# A helical minibinder against FlgB

The target is FlgB, a rod protein of the flagellar basal body in Gammaproteobacteria. Every structure here is predicted, and each verdict on binding is computed from those models rather than measured.

Target sequence: MIHLDDALGVHPKVVQFRLDRAAVLSSNIANVDTPNYKAMDLKFDAILSGIGNSKDWHIDTAAQFRIPVQRTRDGNTVELENEQARFAKNVMDYHQSLAFLQSKINGIKTAIKGQ

Starting design: SNFILDKLKKFKDIVNEPLDKAQRKIRRLKKELKENPGDPEKSERIKRELRRAKRRAIIFKMGSEAASVLIESEEAELEQ

The 80-residue binder lays two helices against a largely helical surface. On the first, F11 sits among target L19, A22, V91 and Y94, while F3, I4 and L8 cover a patch around target L98 and L101. On the second, I59 and F60 meet target F87 and I29 respectively, and R52 and R56 form salt bridges with target D33.

Each design is made from, and compared with, the best one so far, called the reference. The starting design is the first reference.

## 1. Position 60

The swap is F to L at position 60, where the second helix rests a ring against target S26 and I29. Predicted binding is weaker, so F60 stays. The variant has no reliable pose, but the smaller leucine may cover this patch less well in these surroundings.

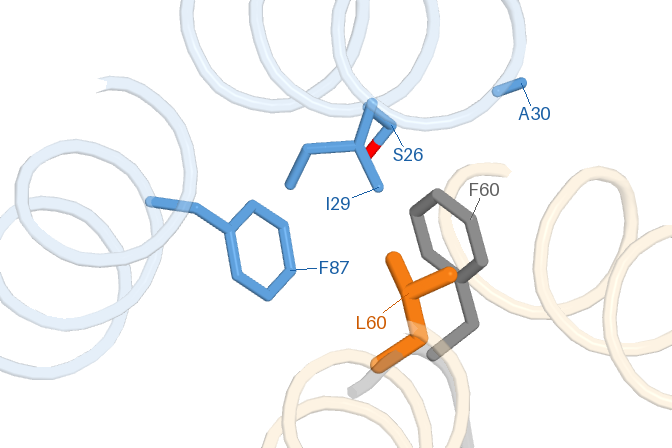
F to L at position 60 beside target S26 and I29, with the old side chain gray, the new one orange and target residues blue. Dashes in these pictures mark polar contacts in a single prediction; some don't hold up in repeat predictions, and the text doesn't count them.

## 2. Positions 3, 4 and 7

The first helix takes F to L at position 3, I to M at position 4 and K to Q at position 7. F3 touches target P12 and L101, and I4 meets target L98 and Q102. K7 lies against target V15 and hydrogen-bonds to target Q16 and Y94.

The combination weakens predicted binding and is dropped. Its placement is uncertain, and no single swap can be blamed.

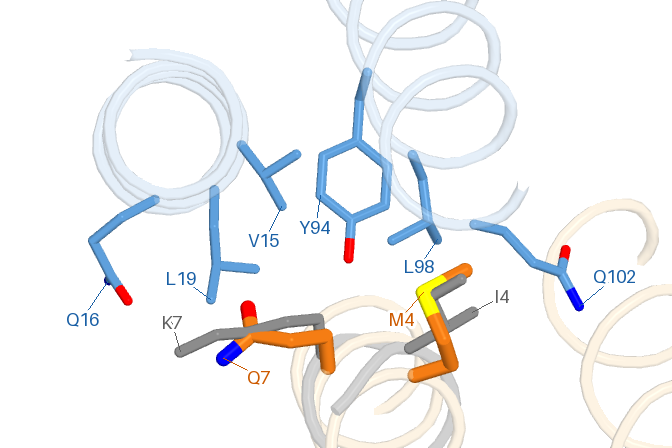
K to Q at position 7 and I to M at position 4, near target Q16, L98 and Q102.

## 3. Positions 3, 4 and 60

This design combines F to W at position 3, I to L at position 4 and F to L at position 60. The old residues touch target L101, L98 and I29 respectively, among others.

Predicted binding comes out weaker, and the reference stands. No dependable pose emerges. Leucine at position 60 is unfavorable alone in this background, so it may account for part of the loss.

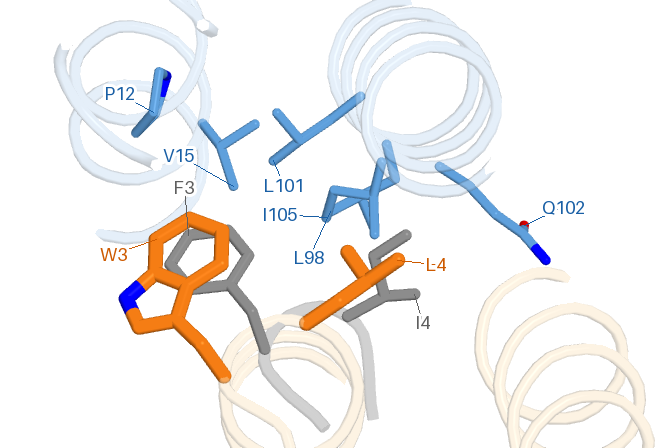
I to L at position 4 and F to W at position 3, near target P12, L98 and L101.

## 4. Positions 3, 15 and 56

The swaps are F to V at position 3, V to W at position 15 and R to L at position 56. F3 meets target P12 and L101, and V15 meets target F87. R56 runs along target I29, A30 and V32 and pairs with target D33.

With weaker predicted binding, the design is discarded. Lost packing, crowding or the missing charge could contribute, but the model is too uncertain to say.

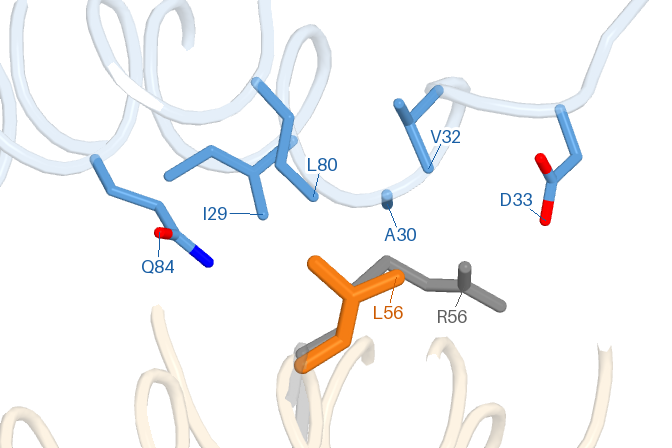
R to L at position 56 near target I29, V32 and D33, with the variant laid onto the earlier pose.

## 5. Positions 7, 49 and 56

Here K to Y at position 7 joins E to K at position 49 and R to G at position 56. K7 contacts target V15, Q16 and Y94, E49 has no steady partner, and R56 bridges to target D33.

Predicted binding is stronger, and all three swaps enter the reference. Y7 packs against target V15, Q16, L98 and L101, keeping the backbone hydrogen bond to target Y94. K49 reaches target D33, while G56 only grazes the surface. The ring plausibly fills a hydrophobic gap, and lysine should suit an acidic neighbor better than glutamate, though neither effect is isolated.

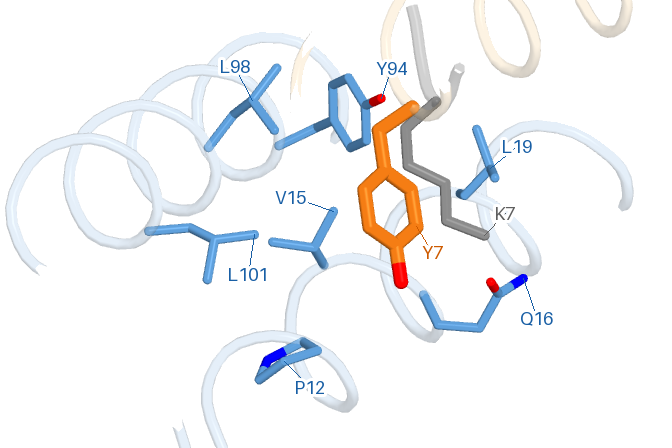
K to Y at position 7 among target V15, Q16, L98 and L101.

## 6. Position 10

The swap K to V at position 10 alters a first-helix residue lying against target L19. Predicted binding is far weaker, and K10 remains. No trustworthy pose shows why. Short, branched valine may lack lysine's reach, and it is less comfortable in a helix.

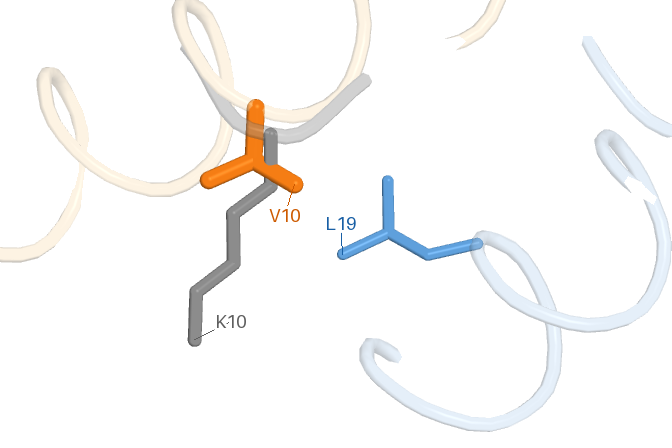
K to V at position 10 beside target L19.

## 7. Position 8

This design makes the swap L to F at position 8, where the first helix touches target L98. The result is much weaker predicted binding, so leucine stays. The binder cannot be placed with confidence; possibly the rigid ring is too bulky for this spot.

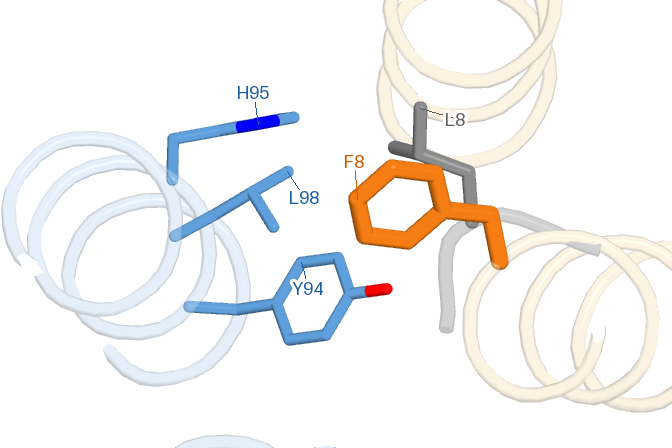
L to F at position 8 near target Y94, H95 and L98.

## 8. Positions 4, 10 and 60

The swaps are I to M at position 4, K to M at position 10 and F to N at position 60. In the reference, I4 touches target L98, L101, Q102 and I105, K10 touches target L19, and F60 touches target S26, I29 and F87.

Predicted binding weakens sharply, and none is kept. There is no reliable pose. A polar asparagine facing hydrophobic residues is one suspect, but the other swaps may also matter.

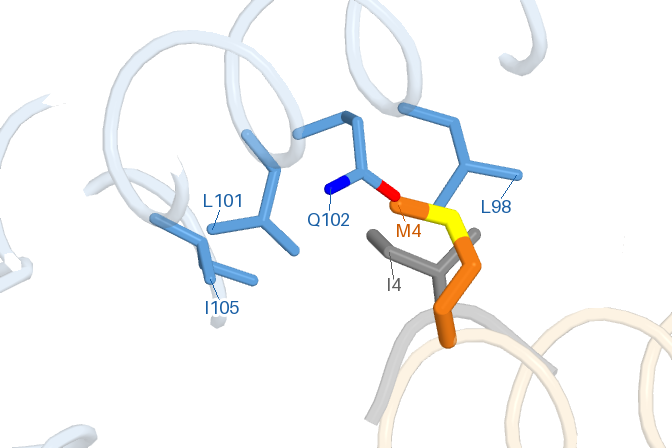
I to M at position 4 near target L98, L101 and I105, with the variant laid onto the earlier pose.

## 9. Position 63

The swap is G to A at position 63, a second-helix site with no steady target contact. Predicted binding strengthens, making this the reference. The added methyl group meets target F87. It probably fills a small gap, and alanine may also steady the helix.

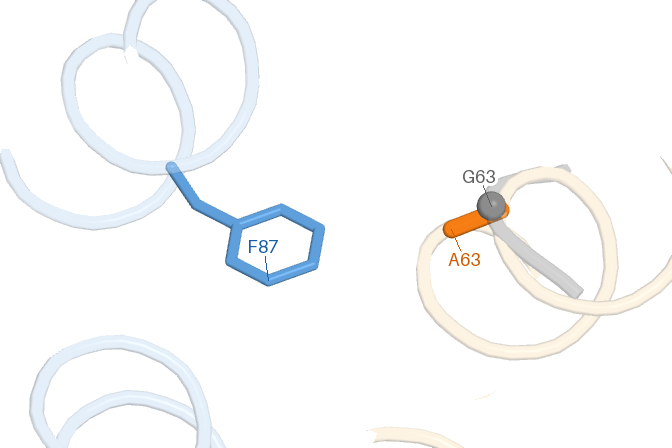
G to A at position 63 beside target F87.

## 10. Position 18

On the first helix, P to M at position 18 replaces a residue that only brushes target S26 and A30. Predicted binding is far weaker, and proline stays. The variant has no dependable pose, and such light contacts do not explain the loss. Perhaps a long side chain finds no room.

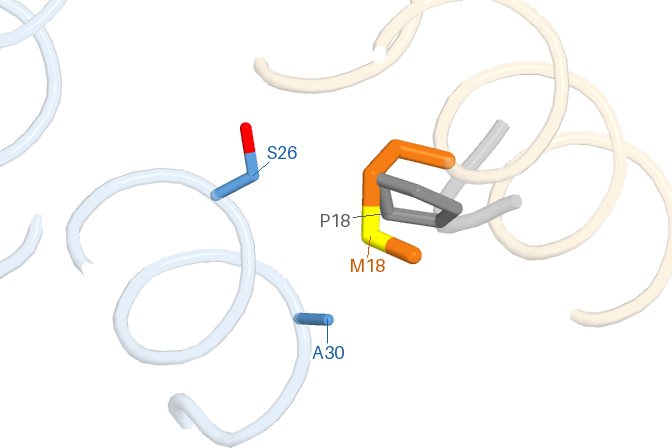
P to M at position 18 near target S26 and A30.

## 11. Position 63

Next comes A to M at position 63, where the methyl group rests on target F87. Much weaker predicted binding leaves A63 in place. Although the new placement is uncertain, alanine's advantage over both glycine and methionine suggests a space that fits only a small group.

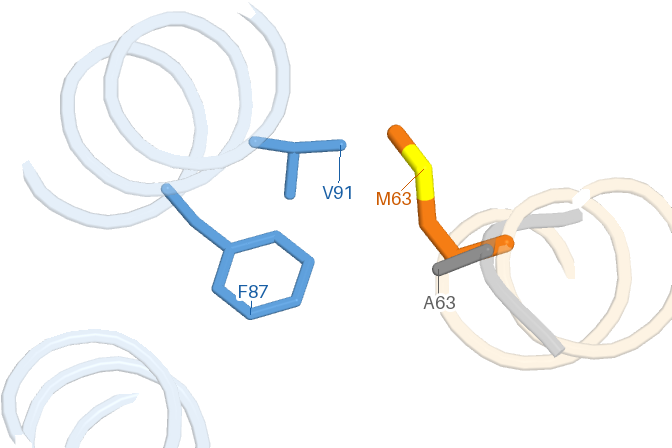
A to M at position 63 near target F87 and V91.

## 12. Position 70

The swap L to E at position 70 changes a second-helix residue that scarcely reaches target H95. Predicted binding is stronger, and E70 is carried forward.

Glutamate hydrogen-bonds to target H95, so a polar partner probably suits this edge better than a loosely packed leucine. Elsewhere, I4 gains contact with target I105, while F11 loses target A22 and A63 loses target F87.

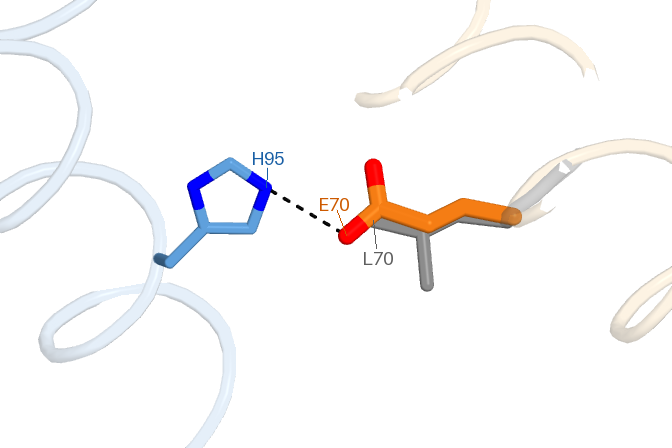
L to E at position 70 beside target H95.

## 13. Positions 3, 59 and 60

This design has F to L at position 3, I to F at position 59 and F to L at position 60. F3 now touches target L4, L8 and I105, I59 touches target Q84 and F87, and F60 touches target S26, I29 and F87.

The trio gives stronger predicted binding and becomes the reference. L3 settles on target L101, F59 spans target I29, Q84 and F87, and L60 keeps target S26 and I29. F11 also picks up target A22 and F87.

Leucine at position 60 is unfavorable in design 1, so context seems to matter. The neighboring ring at position 59 may compensate, but no swap can take sole credit.

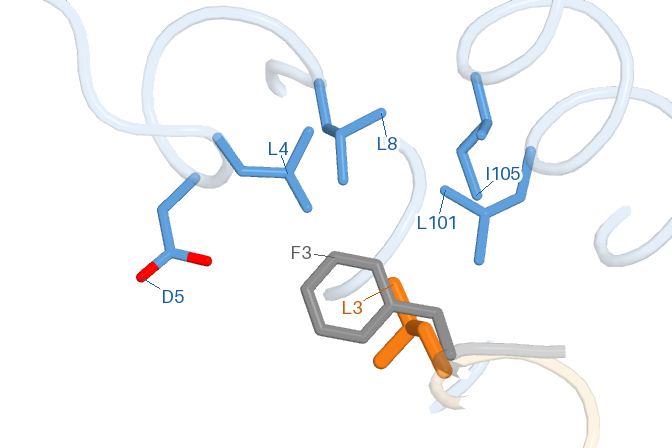
F to L at position 3 near target L4, L8, L101 and I105.

## 14. Positions 7, 59 and 73

The swaps are Y to F at position 7, F to I at position 59 and S to Q at position 73. Y7 lies among target V15, L19, L98 and L101, F59 spans target I29, Q84 and F87, and S73 has no steady partner.

Predicted binding is about the same, and the reference is retained. F7 keeps tyrosine's contacts and adds target P12, suggesting that the ring matters more than the hydroxyl. I59 loses target I29, while L60 gains target F87.

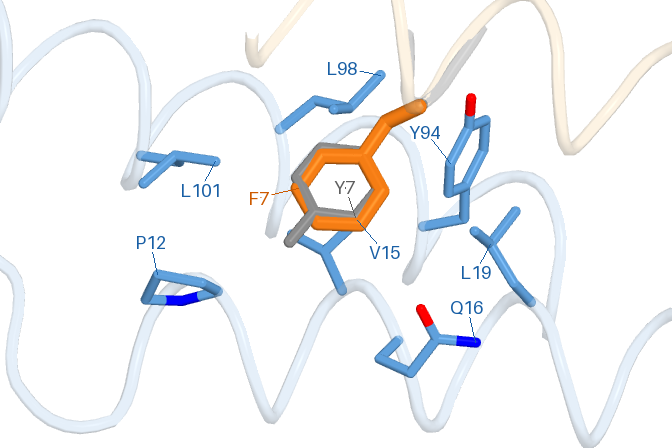
Y to F at position 7 among target V15, L19, L98 and L101.

## 15. Positions 13, 45 and 59

Two charge reversals, D to R at position 13 and R to E at position 45, accompany F to I at position 59. Of the old residues, only F59 steadily touches the target, at I29, Q84 and F87.

Predicted binding hardly changes, so the swaps are not adopted. R13 and E45 make no steady contact, and I59 keeps target Q84 and F87. Together with design 14, this suggests that the ring at position 59 is dispensable, which casts doubt on it as the explanation for design 13.

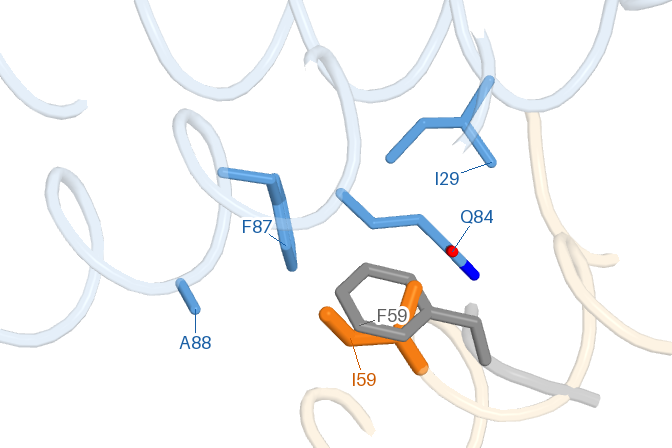
F to I at position 59 near target I29, Q84 and F87.

## 16. Positions 3, 14 and 60

The design combines L to W at position 3, I to L at position 14 and L to F at position 60. L3 touches target L101, I14 touches target L19, A22 and A23, and L60 touches target S26 and I29.

Weaker predicted binding rules it out. The binder adopts a different pose: W3 meets target I112, L14 makes only glancing contact, and F60 occupies the former patch of I14. The swaps apparently disfavor the earlier arrangement, though their separate roles are unknown.

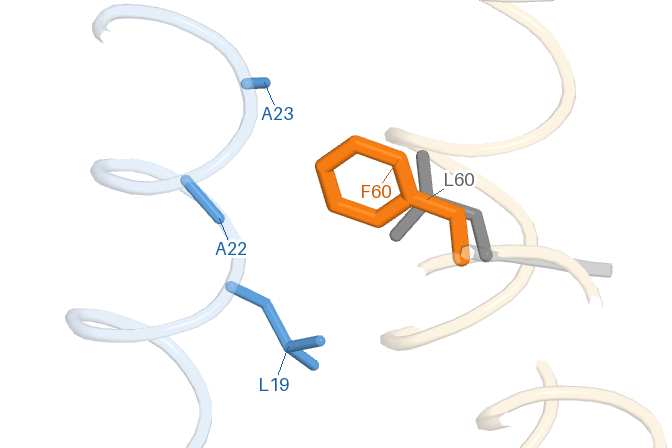
L to F at position 60 near target L19, A22 and A23, with the old binder laid onto the new pose.

## 17. Positions 18, 49 and 70

The swaps are P to G at position 18, K to M at position 49 and E to D at position 70. The old residues contact target S26, D33 and H95 respectively.

Predicted binding is essentially unchanged, and the reference holds. G18 skims the target, M49 still lies against target D33, and D70 preserves the hydrogen bond to target H95. Position 18 seems to tolerate a small residue, and a positive charge at position 49 may be unnecessary.

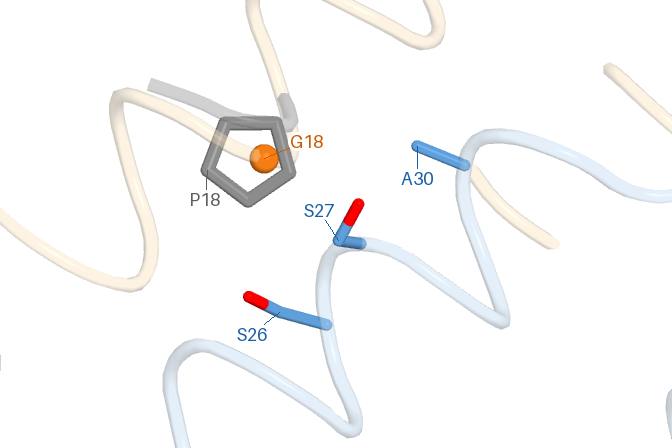
P to G at position 18 near target S26 and A30.

## What FlgB wants from a binder

Design 13 is the best overall, with far stronger predicted binding than the start and a confidently modelled interface. It carries the new residues L3, Y7, K49, G56, F59, L60, A63 and E70.

Final design: SNLILDYLKKFKDIVNEPLDKAQRKIRRLKKELKENPGDPEKSERIKRKLRRAKRGAIFLKMASEAASVEIESEEAELEQ

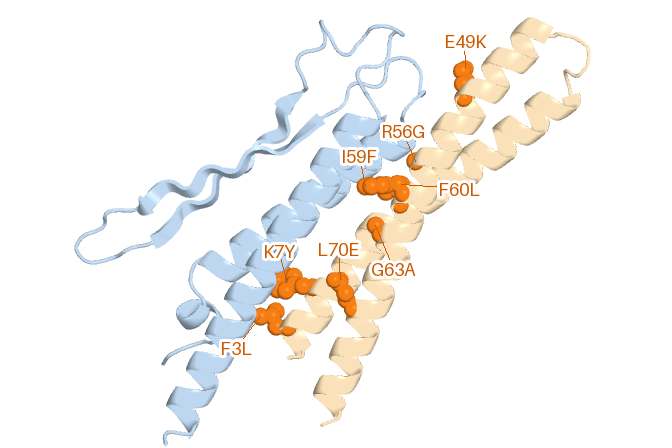
The final complex, with the target pale blue, the binder pale orange and side chains that differ from the start as orange spheres.

The predictions favor a hydrophobic face spread over both helices. On the first, L3, I4 and an aromatic ring at position 7 gather around target L101, while F11 and I14 cover target L19 and A22. On the second, hydrophobic residues at positions 59 and 60 cover target I29 and F87, with either F or I serving at position 59.

The clearest gains come from single swaps: a small alanine at position 63 beside target F87, and an acidic hydrogen-bond partner at position 70 for target H95. R52 keeps its salt bridge to target D33, although it, like F11, is never varied.

The predictions disfavor methionine at positions 18 and 63, phenylalanine at position 8 and valine at position 10. More tentatively, they argue against tryptophan at position 3 and asparagine at position 60. A side chain that fits the available space appears to count for more than added hydrophobic bulk.